Antibody Fv variants against a GrlR family regulatory protein

The target was a GrlR family regulatory protein from Achromobacter (residues unprefixed): MIDGLWHIRYVIAGTEFGGVIVVKDGRALGGDGGFIFTGTMQESEKNVVGELQVRQVMKSVAPAIRGLTDYKLKLAGNLSGNSIDIVGEIPSAPGVSLRIHATRHAE

The starting Fv (heavy chain H:, light chain L:, each numbered sequentially) was: VH: EVQLVQSGAEVKKPGSSVKVSCKASGGTFKDYGISWVRQAPGQGLEWMGVIFLIIGKTNYAQKFQGRVTITADESTSTAYMELSSLRSEDTAVYYCARQEIGQYYFDYWGQGTLVTVSS VL: NFMLTQPHSVSESPGKTVTISCTRSSGNIRIAGVQWYQQRPGSAPTTVIYEGKYRASGVPDRFSGSIDSSSNSASLTISGLKTEDEADYYCQSDEFFSEIMVFGGGTKLTVL

Co-folded model of the target and the binder:
């Protein structure tokens, strides 16, 4: 069960960023200070899989991954209690990934 | 083509410091992190630390905290590793290695620099 | 804080297949990822496999990588062994978030 409001933290080049995402019935919606996330997240036997579209909505907020303002994340994660460790691969930038830690704060 | 060219071999006395350079050519210097990895004779690879060049942020392995300093000079496309308070067990080949921002593997390695610490 | 454990050595005949294991002591290896490097005697390491399964540029397709989440381990498999494959092989992973990297102890591959 991964429905809920999640605070997310992720790291790029040693710098940590934060955002939020809501998961409900396999749908995932969220954002950070300049980007929105839309897509799917599902859980089976503590394995989390998903796919998010990430789009810049404030041009004054630089992309976390250089040059990418509209891209897809393919998510794989491991649920442990109210925490998920997630890796996000970017098909349009092979070999680049995001490391994401999610903590549930509400249901 | 991307190349990482390191400074030449050094012989140092215990208690002194060494500064090894790693000059990068090809690509945009700011787009990368430069790590330092050492290998003592007959031993495995040991990661020492990284500098991410666009913001100058460093991370060090706990073993080397307080003894290692990694810096970079964008104008010469060169990263540096300085190791202080040298001991005989610091005798090793020191490699620099490059990663793109968002990658967790090295795509290019320098040729290595032998540092010998002896009295 | 974690360790990567590799066998000290493996050997196999030319033309055969060898598998080198890398076990992560804590944290999910599938999520943290794993890389493989080859180091021939007297040479700098070169990258063979990244993110568990992708070959670096110029690496022959007889090199492959896989992850077994149930044992928290990764494997480097080399088929059609050639004498030039004789080298030390290192796995590498990182602490999630901190970007602190850790190498395995290395595996010496002998091609008999």
């Amino acid at each position: 069960m991964i429905d809920g409001l999640w605070h997310i933290r992720y790291v790029i080049a040693g710098t940590e960023f934060g955002g939020v995402i809501v998961v409900k019935d396999g749908r995932a919606l969220g954002g950070d200070g300049g980007f929105i996330f839309t897509g799917t997240m599902q859980e089976s036997e503590k394995n989390v899989v998903g796919e998010l579209q990430v789009r810049q909505v404030m041009k004054s907020v630089a992309p976390a991954i250089r040059g990418l303002t509209d891209y897809k994340l393919k998510l794989a994660g491991n649920l442990s209690g109210n925490s998920i460790d997630i890796v996000g691969e970017i098909p349009s930038a092979p070999g680049v990934s995001l490391r994401i830690h999610a903590t549930r704060h509400a249901e | 083509e991307v190349q990482l060219v390191q400074s030449g071999a050094e012989v140092k006395k215990p208690g002194s410091s060494v500064k090894v350079s790693c000059k990068a050519s090809g690509g945009t210097f700011k787009d990368y992190g430069i790590s330092w990895v050492r290998q003592a004779p007959g031993q495995g690879l040991e990661w020492m630390g990284v500098i991410f060049l666009i913001i100058g942020k460093t991370n060090y392995a706990q073993k080397f905290q307080g003894r290692v300093t990694i810096t970079a000079d964008e104008s010469t496309s060169t990263a540096y590793m300085e190791l202080s308070s040298l001991r005989s067990e610091d005798t090793a080949v020191y490699y620099c290695a490059r990663q793109e921002i968002g990658q967790y593997y090295f795509d290019y390695w320098g040729q290595g620099t032998l540092v010998t610490v002896s009295s | 804080n974690f360790m990567l454990t590799q066998p000290h050595s493996v050997s196999e005949s030319p033309g055969k297949t060898v598998t080198i294991s890398c076990t992560r002591s804590s944290g999910n290896i599938r999520i943290a990822g794993v890389q493989w490097y080859q180091q021939r005697p007297g040479s700098a390491p070169t990258t063979v496999i990244y993110e568990g399964k992708y070959r670096a540029s110029g690496v022959p397709d007889r090199f492959s990588g896989s992850i077994d989440s149930s044992s928290n381990s990764a494997s480097l498999t080399i088929s059609g062994l050639k004498t030039e494959d004789e080298a030390d092989y290192y796995c590498q992973s990182d602490e999630f978030f901190s970007e602190i990297m850790v190498f395995g102890g290395g595996t010496k591959l002998t091609v008999l």

All structures and binding effects described here were computed, and none was measured.

1. The first design combined H:F52→I/L:A32→D/L:F96→I. In the starting Fv, H:F52 rested on target A13, L:A32 made a backbone hydrogen bond to R99, and L:F96 lay across D85, I86, R99 and I100. Assessed against the target, the variant showed a large loss in predicted affinity. It could not be placed reliably, so there were no contacts to tell which mutation was responsible.

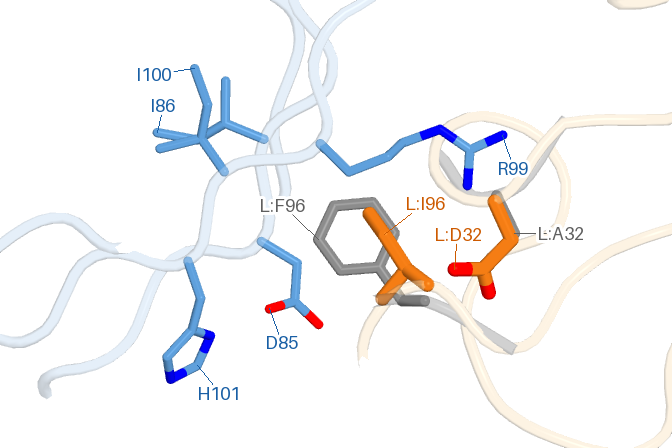
L:F96→I/L:A32→D overlaid on the parent's pose near D85, I86 and R99, with old side chains gray, new ones orange and target residues blue. The close-ups each come from a single predicted structure, whose polar contacts are dashed; the text counts only contacts that most of the models share.

2. Next came H:G102→A/H:Y104→K/L:I31→T. H:G102 paired backbone to backbone with target S97, H:Y104 leaned on R99, and L:I31 sat against G77 and D85. Carrying these mutations, the Fv was severely impaired in predicted binding relative to the parent. No dependable pose emerged. A lysine beside an arginine, a crowded backbone pairing and a more polar L:31 were all plausible causes.

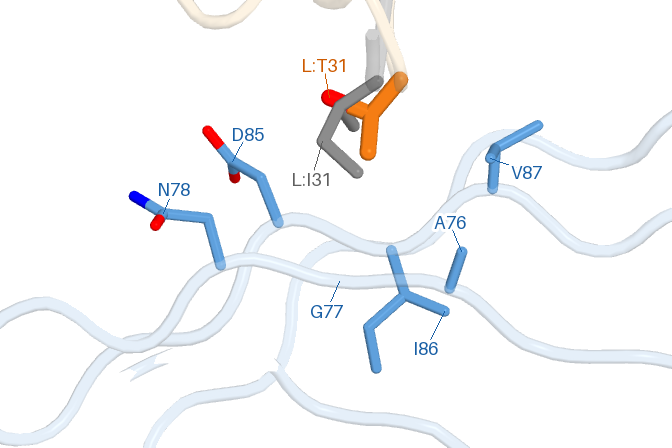
L:I31→T overlaid on the parent's pose near target G77, D85 and V87.

3. L:A32→S changed only the CDR-L1 residue that made a backbone hydrogen bond to target R99. Following this mutation, the target was expected to be bound about as well as by the parent, which was retained. Serine kept the bond, and its hydroxyl apparently added little to a main-chain interaction.

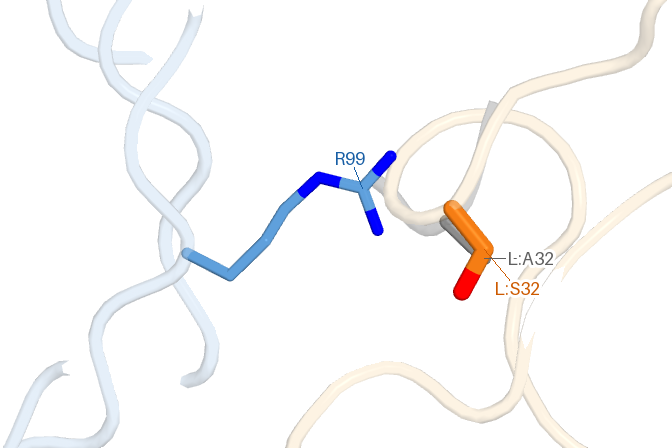
L:A32→S beside target R99.

4. L:F97→G removed a CDR-L3 ring that covered target R9, Y10, V11 and H101. In the model, this variant seemed to bind more strongly, and it became the parent. Glycine only grazed V11 and R99, but L:I31 now reached V87 and L:E99 reached I12. Less bulk or more backbone freedom may have let the neighboring residues settle closer to the target.

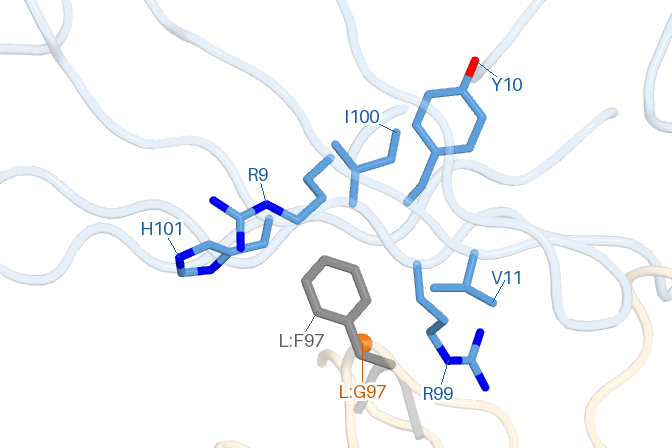
L:F97→G with target R9, Y10, V11 and H101.

5. H:F52→Y/H:I55→L/H:Y104→L altered two heavy-chain loops. In CDR-H2, H:F52 contacted target A13 and H:I55 brushed A13 and T15, while H:Y104 in CDR-H3 lay against R99. The variant gave a gain in computed affinity, and all three mutations were carried forward. H:Y52 covered G14 as well as A13, H:L55 just reached T15, and H:L104 stayed on R99. New hydrogen bonds joined L:I31 to R99, L:E51 to S97 and L:Y54 to E89, while L:D94 lost its salt bridge to R99 and L:E99 its packing against A13. The rearrangement may have helped, but this design alone could not apportion the credit.

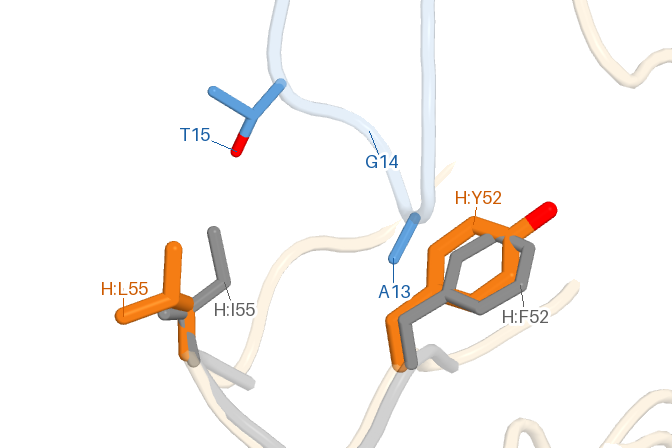
H:F52→Y/H:I55→L beside target A13, G14 and T15.

6. L:G97→L put a side chain where glycine had skimmed target V11 and R99. With it, the Fv was essentially unchanged in predicted binding, and the parent kept glycine. Leucine lay against R9, R99, I100 and H101, so filling this space was evidently no advantage in itself.

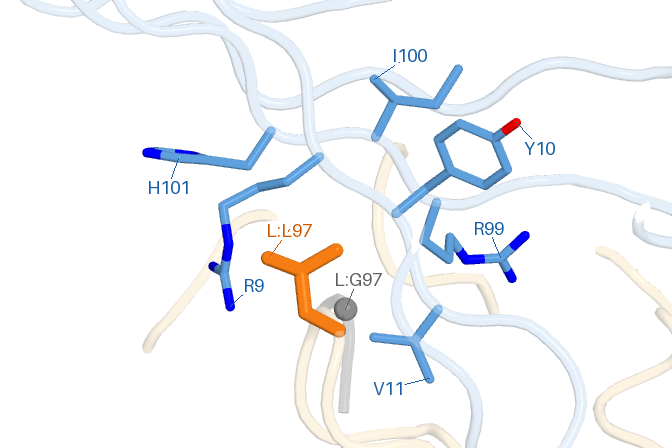
L:G97→L with target R9, R99, I100 and H101.

7. In H:Y52→F/H:I101→E/L:A32→F, both heavy-chain positions had rested on target A13, H:Y52 also on G14, and L:A32 had hydrogen-bonded to R99. After these mutations, the target was predicted to be bound far more weakly than by the parent. The complex was too uncertain to interpret. A carboxylate against the A13 methyl group, or a ring in the space of an alanine, could each have been costly.

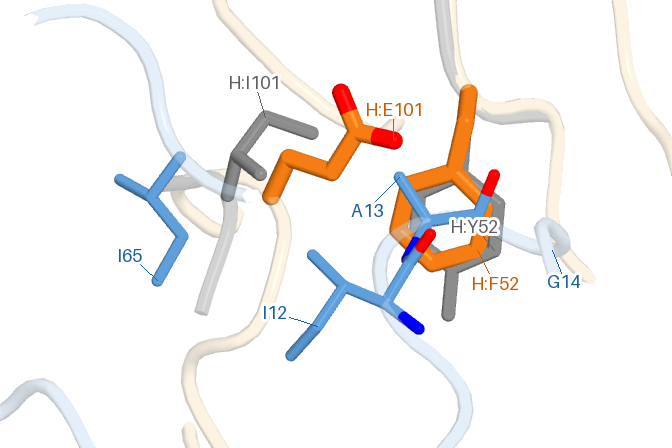
H:I101→E/H:Y52→F overlaid on the parent's pose near target I12, A13 and G14.

8. L:N28→S/L:Y54→L/L:G97→S touched all three light-chain CDRs. L:N28 had a glancing contact with target N78, L:Y54 hydrogen-bonded to E89, and L:G97 lay at the edge of V11 and R99. By calculation, the variant appeared to bind far less strongly than the parent, and its placement was unreliable. Leucine could not have kept tyrosine's bond to E89, which made it a suspect, though neither serine was cleared.

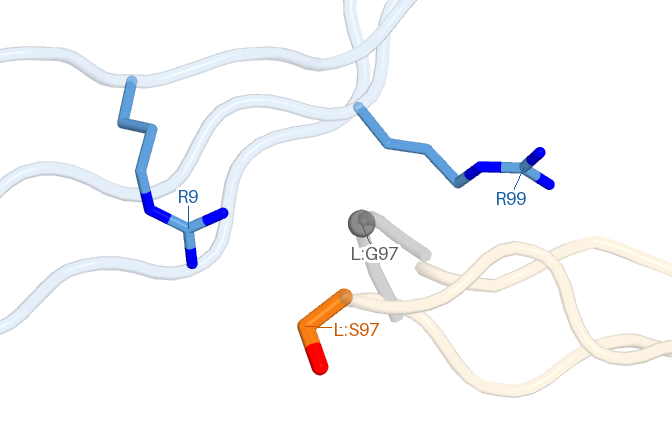
L:G97→S near target R9 and R99.

9. H:Y52→F took just the hydroxyl off the ring covering target A13 and G14. Evaluated against the target, it showed a loss in predicted affinity. Phenylalanine held A13 but no longer reached G14. Tyrosine's longer reach over this loop was the likely difference, and it probably accounted for some of the gain in design 5.

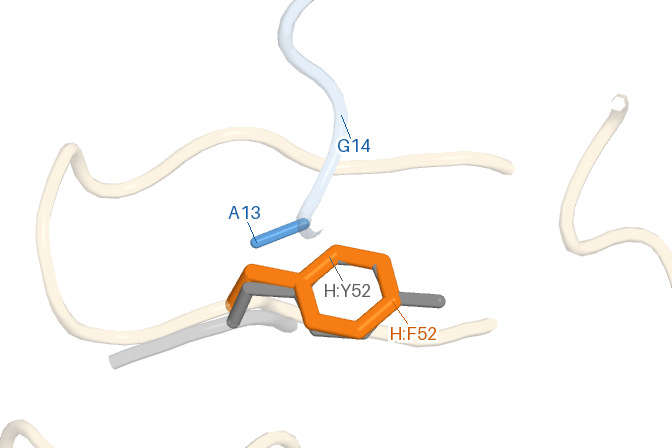
H:Y52→F beside target A13 and G14.

10. H:Q103→L/L:A32→S/L:G97→L replaced a glutamine lying loosely by target P94, G95 and V96, the alanine bonded to R99, and the glycine near V11 and R99. Bearing all three, the Fv was greatly impaired in modelled binding. H:L103 met G95, L:S32 kept its bond, and L:L97 met R9 and H101. L:D94 regained its salt bridge, but L:I31 lost both A76 and its bond to R99, and L:Y50 came off G95. Each light-chain mutation had been neutral alone, so H:L103 may have displaced L:Y50. However, serine had been tested in an earlier parent, and a combined effect remained possible.

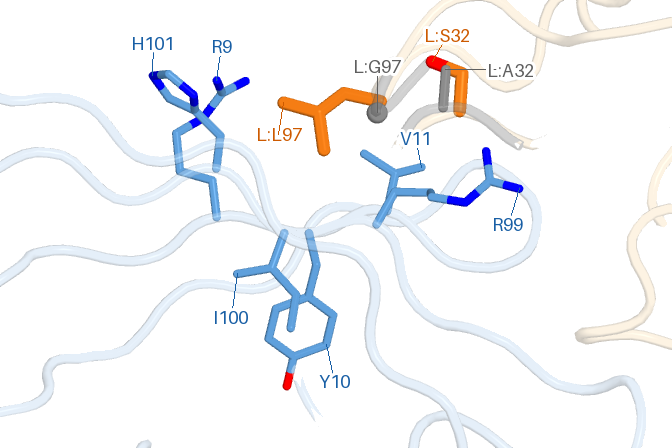
L:G97→L/L:A32→S with target R9, R99 and H101.

11. L:F96→M exchanged the CDR-L3 ring that now spanned target D85, I86, R99, I100 and H101. Following this mutation, the target was expected to be bound less well than by the parent. Methionine retained only D85 and R99, and a new hydrogen bond from H:K57 to T15 did not compensate. A broad, rigid ring probably covered these two strands better than a thin, flexible chain.

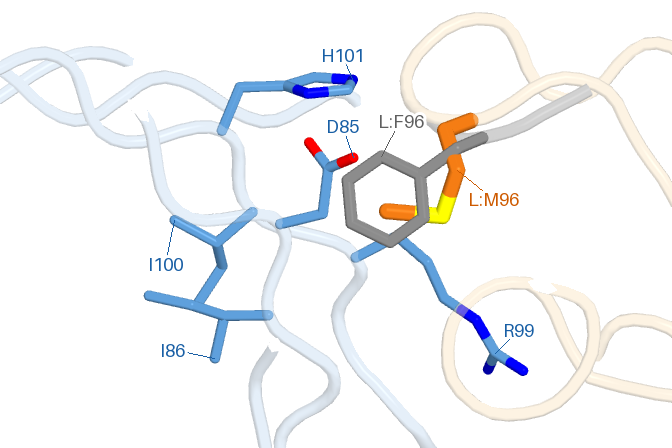
L:F96→M with target D85, I86, R99, I100 and H101.

12. L:I31→V shortened a side chain seated on target A76, G77, D85, I86 and V87. The prediction suggested that this variant bound less strongly than the parent. Valine kept G77, V87 and the backbone bond to R99 but gave up the rest. Isoleucine's extra carbon was apparently needed to span the patch.

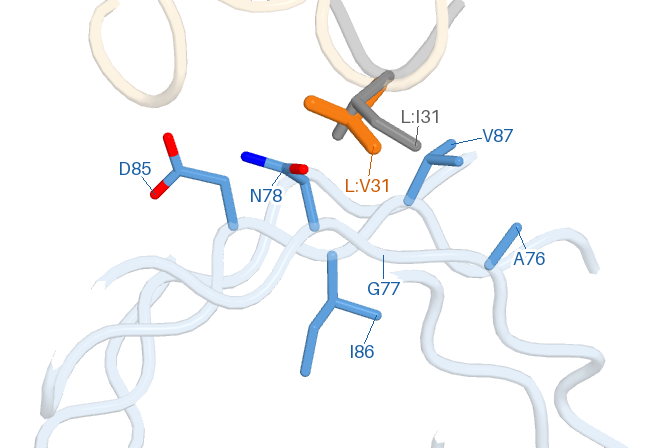
L:I31→V with target A76, G77, D85, I86 and V87.

13. H:T28→R/H:K57→R/L:F96→Y came next. H:T28 had no persistent target contact, H:K57 lay on G14, and L:F96 covered the patch around I86 and I100. The variant registered a large loss in computed affinity, with no trustworthy pose to explain it. Burying a hydroxyl at L:96 was one possible cost, but either arginine could have contributed.

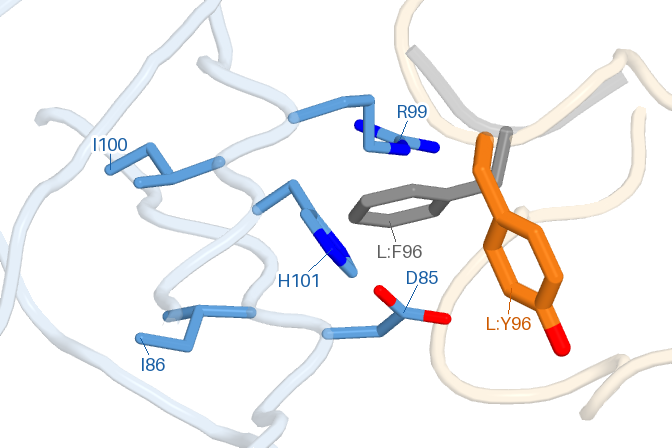
L:F96→Y overlaid on the parent's pose near target D85, I86, R99 and I100.

14. H:K30→Y changed a CDR-H1 lysine that made no consistent contact with the target. Carrying it, the Fv was weaker in predicted binding than the parent. The tyrosine did lie against target R66, so the contacts offered no explanation for the loss.

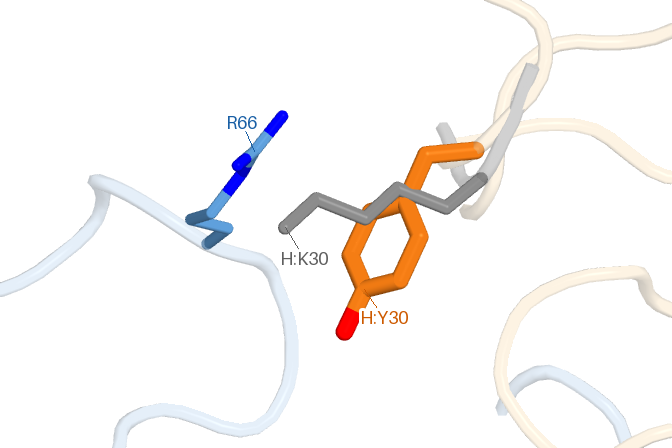
H:K30→Y beside target R66.

15. H:L55→N replaced the CDR-H2 leucine that lightly touched target T15. After this mutation, the target was predicted to be bound better than by the parent, and asparagine was kept. It hydrogen-bonded to the backbone of A13, while H:K57 gained a bond to T15 and H:Q103 closed onto V96. An amide probably suited the loop's exposed main chain, to which leucine could offer no polar partner.

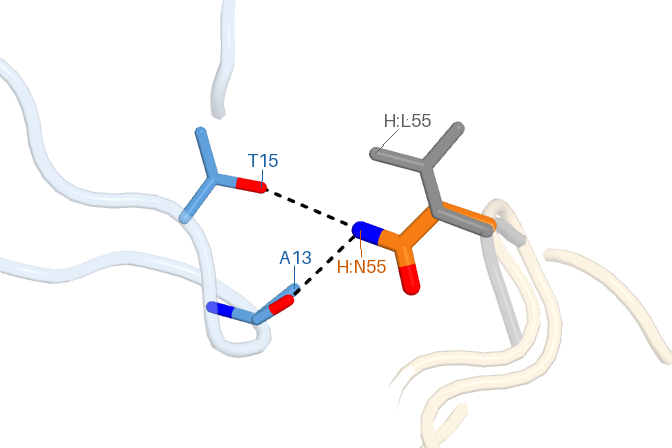
H:L55→N beside target A13 and T15.

Design 15 was the best overall. It differed from the start by H:F52→Y/H:I55→N/H:Y104→L/L:F97→G and was predicted to bind far better, with a confidently modelled interface.

Its sequence was: VH: EVQLVQSGAEVKKPGSSVKVSCKASGGTFKDYGISWVRQAPGQGLEWMGVIYLINGKTNYAQKFQGRVTITADESTSTAYMELSSLRSEDTAVYYCARQEIGQLYFDYWGQGTLVTVSS VL: NFMLTQPHSVSESPGKTVTISCTRSSGNIRIAGVQWYQQRPGSAPTTVIYEGKYRASGVPDRFSGSIDSSSNSASLTISGLKTEDEADYYCQSDEFGSEIMVFGGGTKLTVL

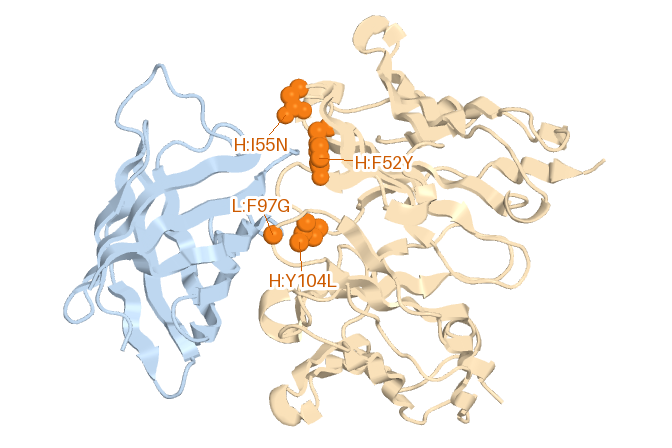
The whole final complex, with the target pale blue, the Fv pale orange and side chains that differ from the start as orange spheres.

The predictions favored full hydrophobic coverage of the target strands around D85 to V87 and R99 to H101, with isoleucine at L:31 and phenylalanine at L:96. At the A13 and G14 loop they favored side chains with polar ends, namely tyrosine at H:52 for reach and asparagine at H:55 for a bond to the backbone. Target R99 was surrounded by H:L104, backbone bonds from L:I31 and L:A32, and a salt bridge from L:E51. The best design also kept H:G102 paired with S97, H:I101 on A13 and L:Y54 bonded to E89, although none of these three was tested alone.

Alanine or serine served at L:32, and L:97 needed no side chain, since glycine outperformed phenylalanine and matched leucine. The predictions argued against trimming L:I31 or H:Y52, against methionine at L:96 and against tyrosine at H:30. Less certainly, because these came only in combinations, they disfavored leucine at H:103, new charges at H:101 or H:104, and charge or bulk at L:32.